Side-chain replacements in a minibinder against epoxyqueuosine reductase QueH

The starting design is a 74-residue minibinder that lies against bacterial epoxyqueuosine reductase QueH, using mainly its N-terminal loop and its first and third helices. Computation, not experiment, underlies every structure and every effect on binding reported here.

Target sequence: MGKINYNLKMEEIIKSIKKEDKRPRLLLQVCCAPCSSSVLTRLREYFDIDIYYYNPNIYPANELNKRVETVKELVDEMNLDSKVIFPENNPEDFYKFVENRKNDHEGGDSCYKCYQLRLEKSAKYAKENSFDYFTTTLSISPYKNSTWLNEIGEKLEEKYEIKYLYSDFKKKNGYKDSIDLSKKYNLYRQDYCGCVFSFKEMQEKKHEK

Starting binder sequence: QPIPYDVLDFSDEELRDAGFSPEAIAVVAEARAAFDRRLRELGAEDEDSRYEWEDDFLLEYIARNGAEPLFRRQ

In silico complex, binder last:
Amino acid sequence: MGKINYNLKMEEIIKSIKKEDKRPRLLLQVCCAPCSSSVLTRLREYFDIDIYYYNPNIYPANELNKRVETVKELVDEMNLDSKVIFPENNPEDFYKFVENRKNDHEGGDSCYKCYQLRLEKSAKYAKENSFDYFTTTLSISPYKNSTWLNEIGEKLEEKYEIKYLYSDFKKKNGYKDSIDLSKKYNLYRQDYCGCVFSFKEMQEKKHEK
Amino acid sequence: QPIPYDVLDFSDEELRDAGFSPEAIAVVAEARAAFDRRLRELGAEDEDSRYEWEDDFLLEYIARNGAEPLFRRQ
């Protein structure tokens, strides 16, 4: 049985938006500026985009701040009229999920719950602030599973009565474009995924060689 | 159940930029070449066919070849 083509689903929604001659409001969950540069470039023609930066997994705090500031710099450099919404960041929101991860070596369940945490807060904010859609940049990464993200988004759409924009941002050269745009805008590029576990693995590898 | 990384659409350069090890990149390159051959033999080299079949192909490939690097973080 074949994989659902979530990029095609997004394109179908965009075609409908164009026919209605509307610019819906989109809340875009963002983790980092490089990934968001490609997504923003692709979507800015069709949506009024605000950015939702909620990533309680990112450690340490100075890395979080660096990433948020880089996103703000990107919005300015692209001449976007987007707000960057940075809600109260409480690392304990993330640590509640990883309490069991100390004994969970599979990693998959923890990653799925991390996606749920970030996407759910985004969906709730989008509904409460009268957005038309919400979505995430996470599908641009080879490390992220687009099926999981879209299934979570679909469930949240039903739960909060807010439309999820189906997406698969690695398609149509999305990752390559993020590389090129990062060079064009001289964006900070992180060398680990952001969480405390990835940070510790990165430090250990540096000391091993 | 864990689902493998969405790696078949990425070039070696993109995977290197994303932090994949040389061993992982080599395994993905072999899987990609095998997938391209399968699609060519089926006359299904279009983008929709690639999208439809890539996850099932990758899971089959991993099951047969033990492609552990496709699940590892760098």

The binder's N-terminal loop and helix 1 cover the target loop around Pro142 and Tyr143 and extend to the helix bearing Tyr175. Helix 3 runs beside the target's N-terminus, from Gly2 to Asn5. The target surface is rich in lysine, and acidic binder residues pair with Lys3, Lys170 and Lys171, as well as Arg189. Each mutant is made from, and compared with, the template, meaning the best design up to that point.

1. L15M/E47M is predicted to make the binder stick to the target far less tightly. In the template, binder Leu15 only grazes target Pro142 in the loop opposite helix 1, and Glu47 in helix 3 has no stable partner. The mutant cannot be placed on the target with confidence. These sparse contacts do not explain so large a loss, and the template is kept.

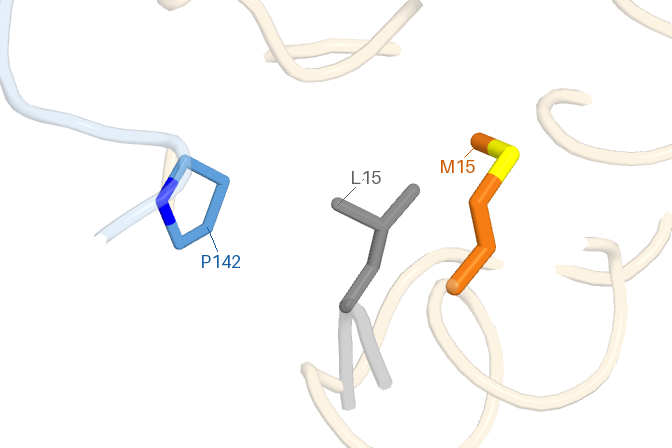
L15M near target Pro142, with the old side chain in gray, the new one in orange and target residues in blue. In every panel, a dashed line is a polar contact in that particular model; only those that persist from model to model count as bonds in the text.

2. For the F10D/D55S mutant, the modelled interface binds far worse. Binder Phe10, in the loop before helix 1, rests against target Ser141, Pro142, Lys170 and Tyr175, while Asp55 in helix 3 forms a salt bridge with target Lys3. No reliable pose emerges for the mutant. Aspartate is probably too small and polar to replace the ring, and serine has no charge to offer the lysine, so either replacement could be responsible.

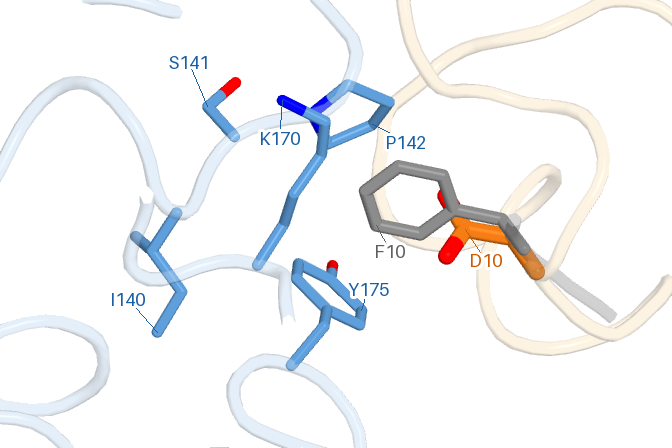
F10D, overlaid on the template pose, with target Ser141, Pro142, Lys170 and Tyr175.

3. As a result of F10N/F20Q/E54P, predicted affinity decreases sharply, and the binding mode becomes uncertain. The replacements remove the Phe10 ring, the packing of binder loop residue Phe20 against target Pro142 and Tyr143, and the salt bridge from binder Glu54 to target Lys3. Polar amides are plausibly poor substitutes for rings on this patch. Proline may also distort helix 3, since it lacks a backbone NH.

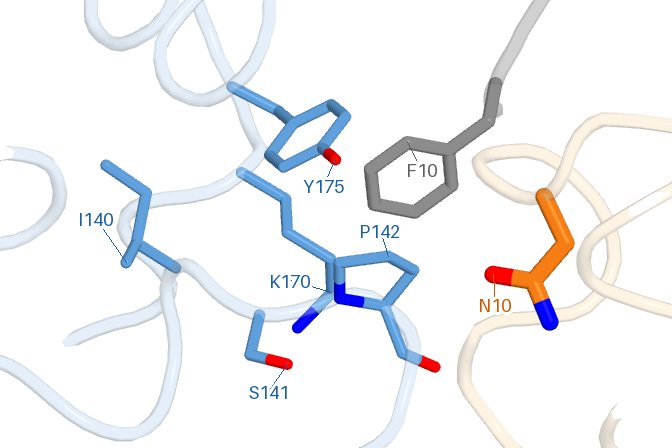
F10N beside target Ser141, Pro142, Lys170 and Tyr175.

4. For the E14A/F20V/E52D mutant, binding is expected to be far weaker than the template's. Binder Glu14 in helix 1 lies against target Tyr175 and hydrogen-bonds to the backbone of Lys176, which alanine's side chain cannot do. Valine offers less surface than Phe20. Binder Glu52 touches target Gly2 and bonds to Lys3 backbone to backbone, a link aspartate could in principle keep. With no dependable model of the complex, the loss cannot be apportioned.

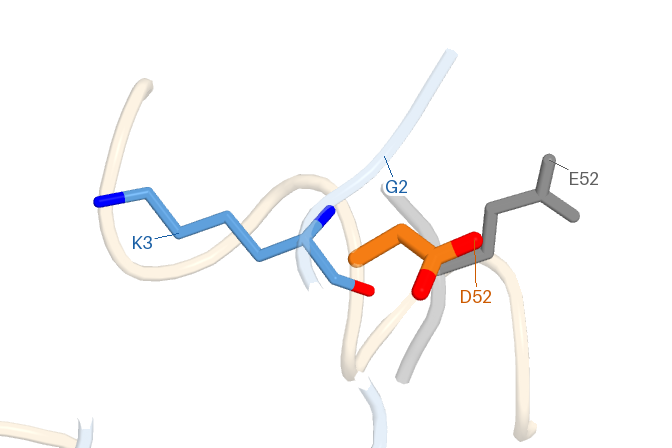
E52D next to target Gly2 and Lys3.

5. Y51W/D55W is predicted to make the binder hold the target less tightly. Binder Tyr51 in helix 3 nestles among target Lys3, Ile4, Asn5 and Lys171 and hydrogen-bonds to Asp168. The mutant's position is unresolved, but tryptophan at 51 lacks the hydroxyl and may be too bulky, while tryptophan at 55 gives up the charge pairing with Lys3.

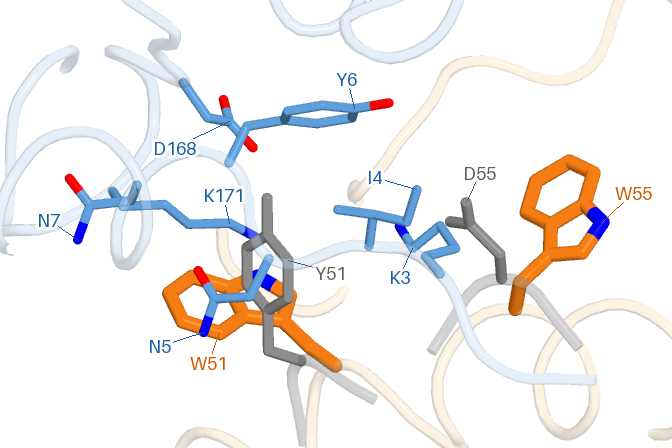
Y51W/D55W with target Lys3, Ile4, Asn5, Asp168 and Lys171.

6. For the F20I/E52N mutant, the computed interface binds worse, again without a trustworthy pose. Isoleucine keeps binder position 20 hydrophobic but may fit target Pro142 and Tyr143 less well than a flat ring. Asparagine at 52 retains the backbone atoms that bond to target Lys3, though it favors a helix less than glutamate does. As in mutant 4, the two positions change together, so their effects are not separable.

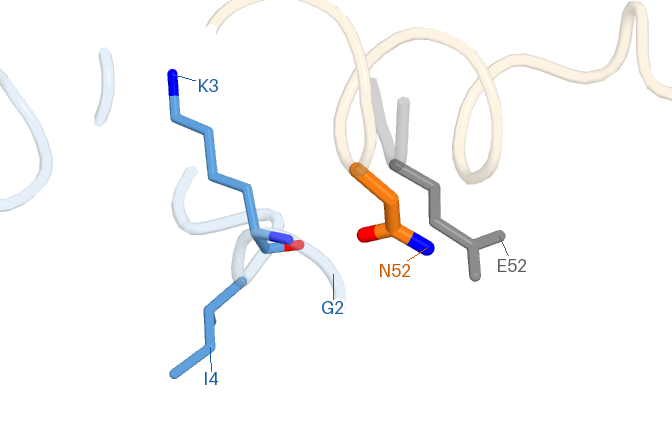
E52N alongside target Gly2, Lys3 and Ile4.

7. With I3N/L15V/Y51D, predicted affinity decreases steeply, and no convincing complex is obtained. In the template, binder Ile3 in the N-terminal loop leans on target Trp148, Leu15 is marginal to the interface, and Tyr51 contacts both the target's N-terminus and Asp168. Losing the tyrosine is a likely contributor, since aspartate removes the ring and could bring a negative charge near Asp168. The starting design remains the template.

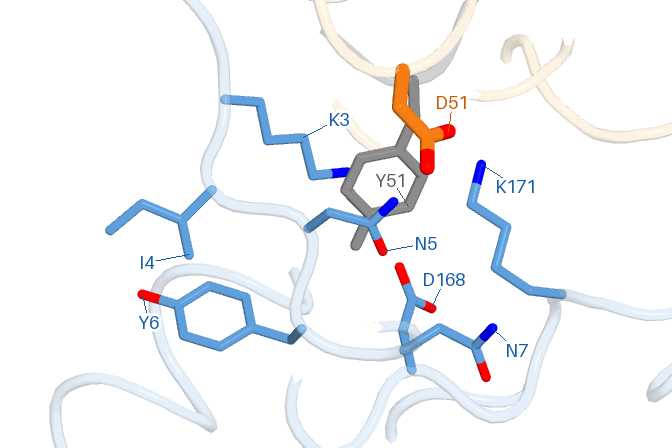
Y51D, overlaid on the template pose, with target Lys3, Ile4, Asn5, Asp168 and Lys171.

8. For the E13Y/D48E mutant, binding is expected to be stronger than the template's. Binder Glu13 in helix 1 has no lasting contact, whereas Tyr13 lies against target Lys176 and Ile179 and hydrogen-bonds to Asp180 and Lys183. A ring with a polar tip appears well suited to this mixed helical face. In helix 3, Asp48 only brushes target Asn5, and the longer Glu48 hydrogen-bonds to it.

The pose also shifts. Binder Tyr5 takes over from Asp6 the backbone bond to target Pro142 and gains contact with Asn145, and binder Val7 meets Pro142. Binder Ile3 leaves Trp148, and Asp6 loses its bond to the Ser146 backbone. The gain may draw on either replacement or on this rearrangement. This mutant becomes the template.

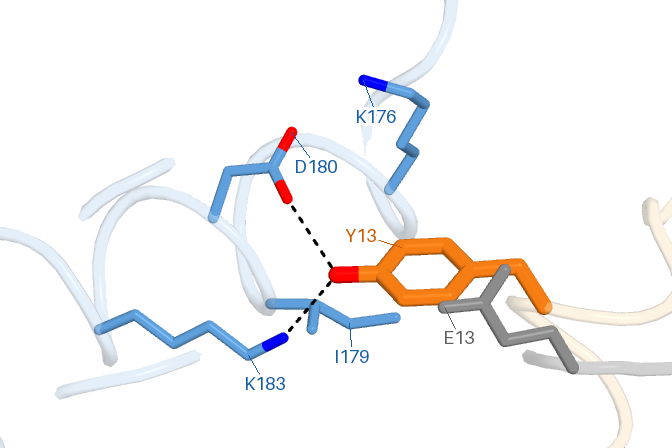
E13Y with target Lys176, Ile179, Asp180 and Lys183.

9. D9R/E14Y is predicted to loosen the binder's grip on the target greatly. Binder Asp9, in the N-terminal loop, forms a salt bridge with target Lys171, where arginine would set like charges together. Glu14 fits against target Tyr175 and Lys176 and bonds to the latter's backbone, an arrangement that tyrosine may be unable to reproduce. Both explanations are inferences, as the mutant has no well-defined pose.

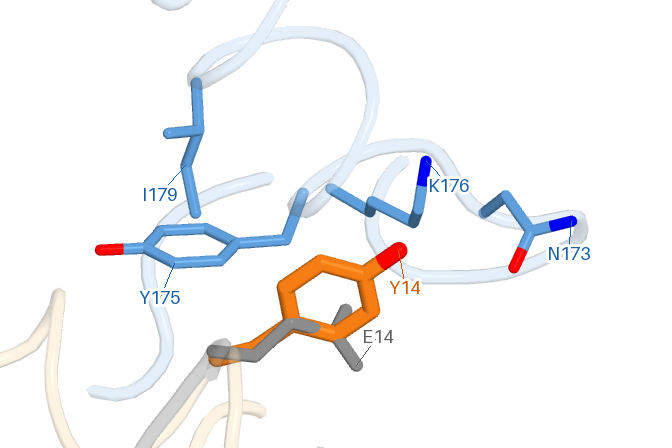
E14Y, overlaid on the template pose, with target Tyr175, Lys176 and Ile179.

10. For the Y5F/D55E mutant, the modelled interface binds better. Binder Phe5, like the tyrosine it replaces, bonds through its backbone to target Pro142 and lies along Tyr143, Lys144 and Asn145. Glu55 preserves the salt bridge with target Lys3. The contacts are essentially unchanged and do not account for the gain. Both replacements are carried forward in the new template.

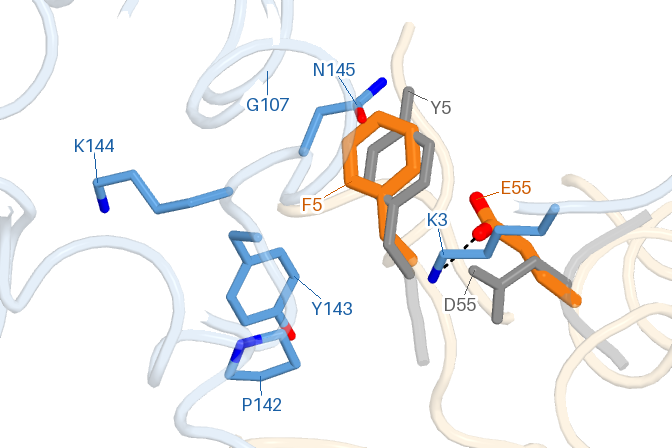
Y5F/D55E with target Lys3, Pro142, Tyr143, Lys144 and Asn145.

11. With F5Y/E52T, predicted affinity roughly holds. The restored binder Tyr5 keeps the backbone bond to target Pro142 and the contacts with Lys144 and Asn145, but loses Tyr143. Thr52 gives up glutamate's hydrogen bond to the target Gly2 backbone, yet still touches Gly2 and bonds backbone to backbone with Lys3. Unless the two effects cancel, neither the hydroxyl at 5 nor the charge at 52 matters much. The template is unchanged.

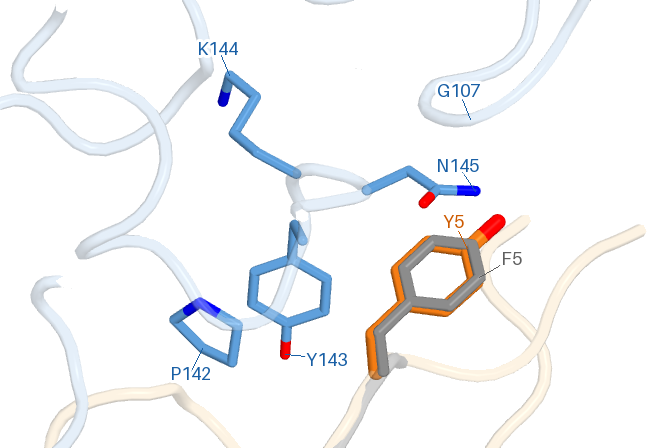
F5Y against target Pro142, Tyr143, Lys144 and Asn145.

12. For the D6G/E52T/E55D mutant, binding is expected to be stronger than the template's. Binder Asp6, in the N-terminal loop, forms salt bridges with target Lys3 and Lys171 and touches Lys170, but it also sits close to the like-charged Asp168. Gly6 makes only glancing contact with the lysines. Thr52 behaves as in mutant 11, and Asp55 both lies against Lys3 and pairs with its charge. Elsewhere, binder Glu54 gains packing and a salt bridge with Lys3, while Val7 loses Pro142.

Relief of repulsion from Asp168, with Lys3 freed for helix 3, may outweigh the lost salt bridges, although the three replacements are not separated here. This mutant becomes the template.

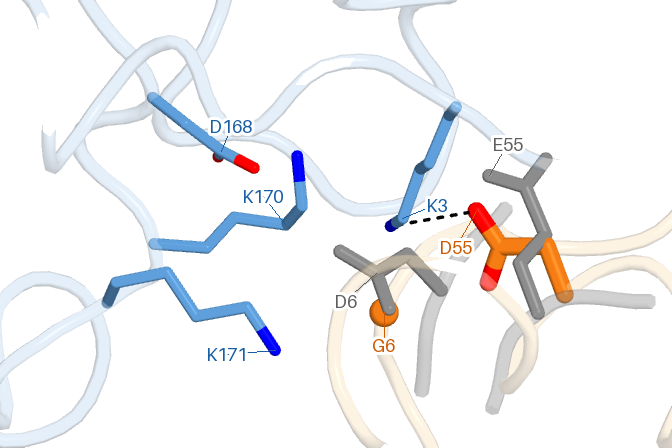
D6G/E55D with target Lys3, Asp168, Lys170 and Lys171.

13. Q1S/G6D is predicted to make the binder stick far less tightly. Neither Gln1 nor Ser1 engages the target consistently. The returning binder Asp6 forms salt bridges with target Lys3, Lys170 and Lys171, but again lies near Asp168, and binder Glu54 no longer packs against Lys3. Position 6 is therefore the likelier cause, in agreement with mutant 12. Added salt bridges need not help when the same carboxylate approaches another acid.

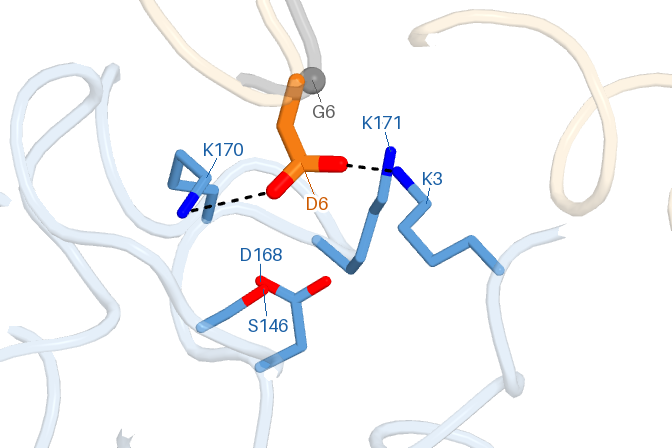
G6D among target Lys3, Asp168, Lys170 and Lys171.

14. For the Y13W/E14A/Y51F mutant, the computed interface binds far worse and has no credible pose. Each replacement removes a hydrogen-bonding group from the binder: the Tyr13 hydroxyl facing target Asp180 and Lys183, the Glu14 carboxylate at the Lys176 backbone, and the Tyr51 hydroxyl facing Asp168. Keeping aromatic rings at 13 and 51 is not enough in this combination, though no single loss can be blamed.

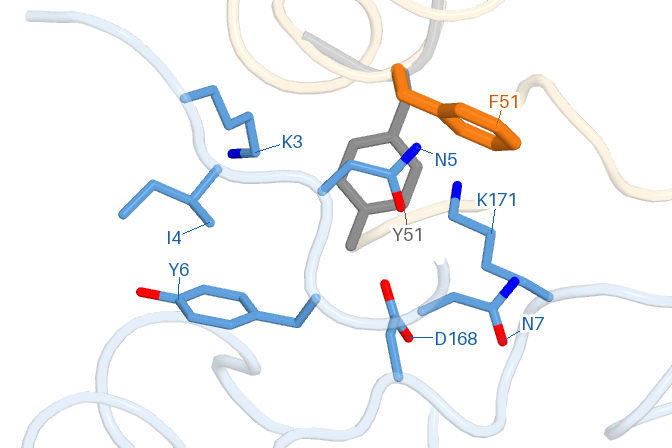
Y51F with target Lys3, Ile4, Asn5, Asp168 and Lys171.

15. As a result of E14K/D55E/R73E, predicted affinity decreases greatly, and the binder's placement is uncertain. Lysine at 14 would put a positive charge beside target Lys176. Binder Arg73, in the C-terminal loop, forms a salt bridge with target Glu106 and rests on Tyr143, so glutamate would turn attraction into repulsion. Glu55 is accommodated in mutant 10, which makes the two charge reversals the more probable causes.

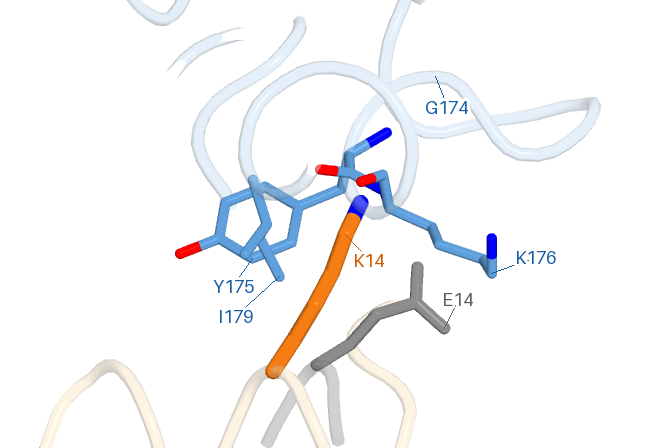
E14K, overlaid on the template pose, with target Tyr175, Lys176 and Ile179.

16. For the Y51H/E54L mutant, binding is expected to be weaker than the template's. Binder His51 still touches target Lys3 and Asn5 and hydrogen-bonds to Lys171 and the Ile4 backbone, but it lacks tyrosine's bond to Asp168. Leu54 makes no persistent contact, whereas Glu54 pairs with both Lys3 and Lys171. The salt bridges from binder Asp9 to Lys171 and from Glu47 to Lys172 also disappear, as does the bond from Glu48 to Asn5. The replacements appear to unsettle a shared polar network, and neither is retained.

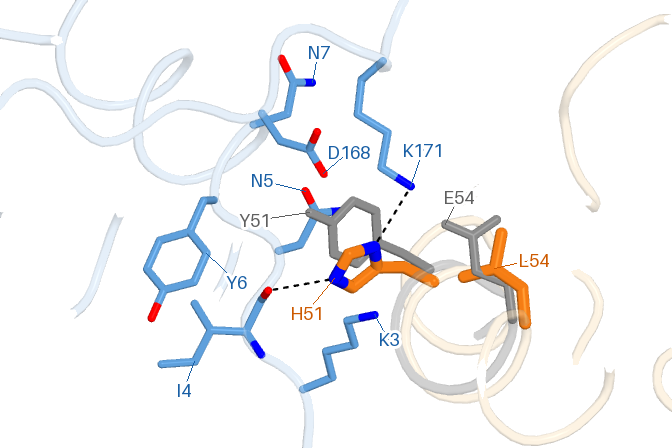
Y51H/E54L with target Lys3, Ile4, Asn5, Asp168 and Lys171.

The best design overall is mutant 12, which differs from the start by Y5F/D6G/E13Y/D48E/E52T. Its interface is modelled with confidence, and it is predicted to bind far better than the starting design.

Final binder sequence: QPIPFGVLDFSDYELRDAGFSPEAIAVVAEARAAFDRRLRELGAEDEESRYTWEDDFLLEYIARNGAEPLFRRQ

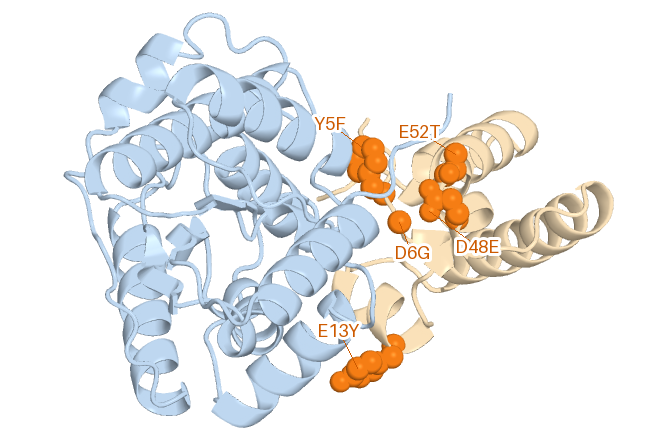
The final complex, with the target in pale blue, the binder in pale orange and side chains that differ from the start as orange spheres.

The predictions favor a binder that combines well-placed aromatic rings with acids directed at the target's lysines, although most of the evidence comes from combined replacements. Rings at binder positions 5 and 10 cover the target's Pro142 loop, with phenylalanine or tyrosine acceptable at 5. Tyrosine is preferred at 13 and 51, where the ring packs and the hydroxyl can reach target Asp180 or Asp168. Glu14 and Asp17 hold helix 1 against the Tyr175 helix, and Asp17 also pairs with Arg189.

Acids at binder positions 9, 47, 54 and 55 meet target Lys3, Lys171 and Lys172, while Glu48 reaches Asn5 and Arg73 pairs with Glu106. Position 52 appears to act mainly through its backbone and accepts threonine. Glycine is favored over aspartate at 6, close to target Asp168. The models argue against polar substitutes for Phe10, proline within helix 3, reversal of paired charges, and replacement of Glu14, Phe20 or Tyr51, since every mutant altering one of those three is predicted to bind more weakly.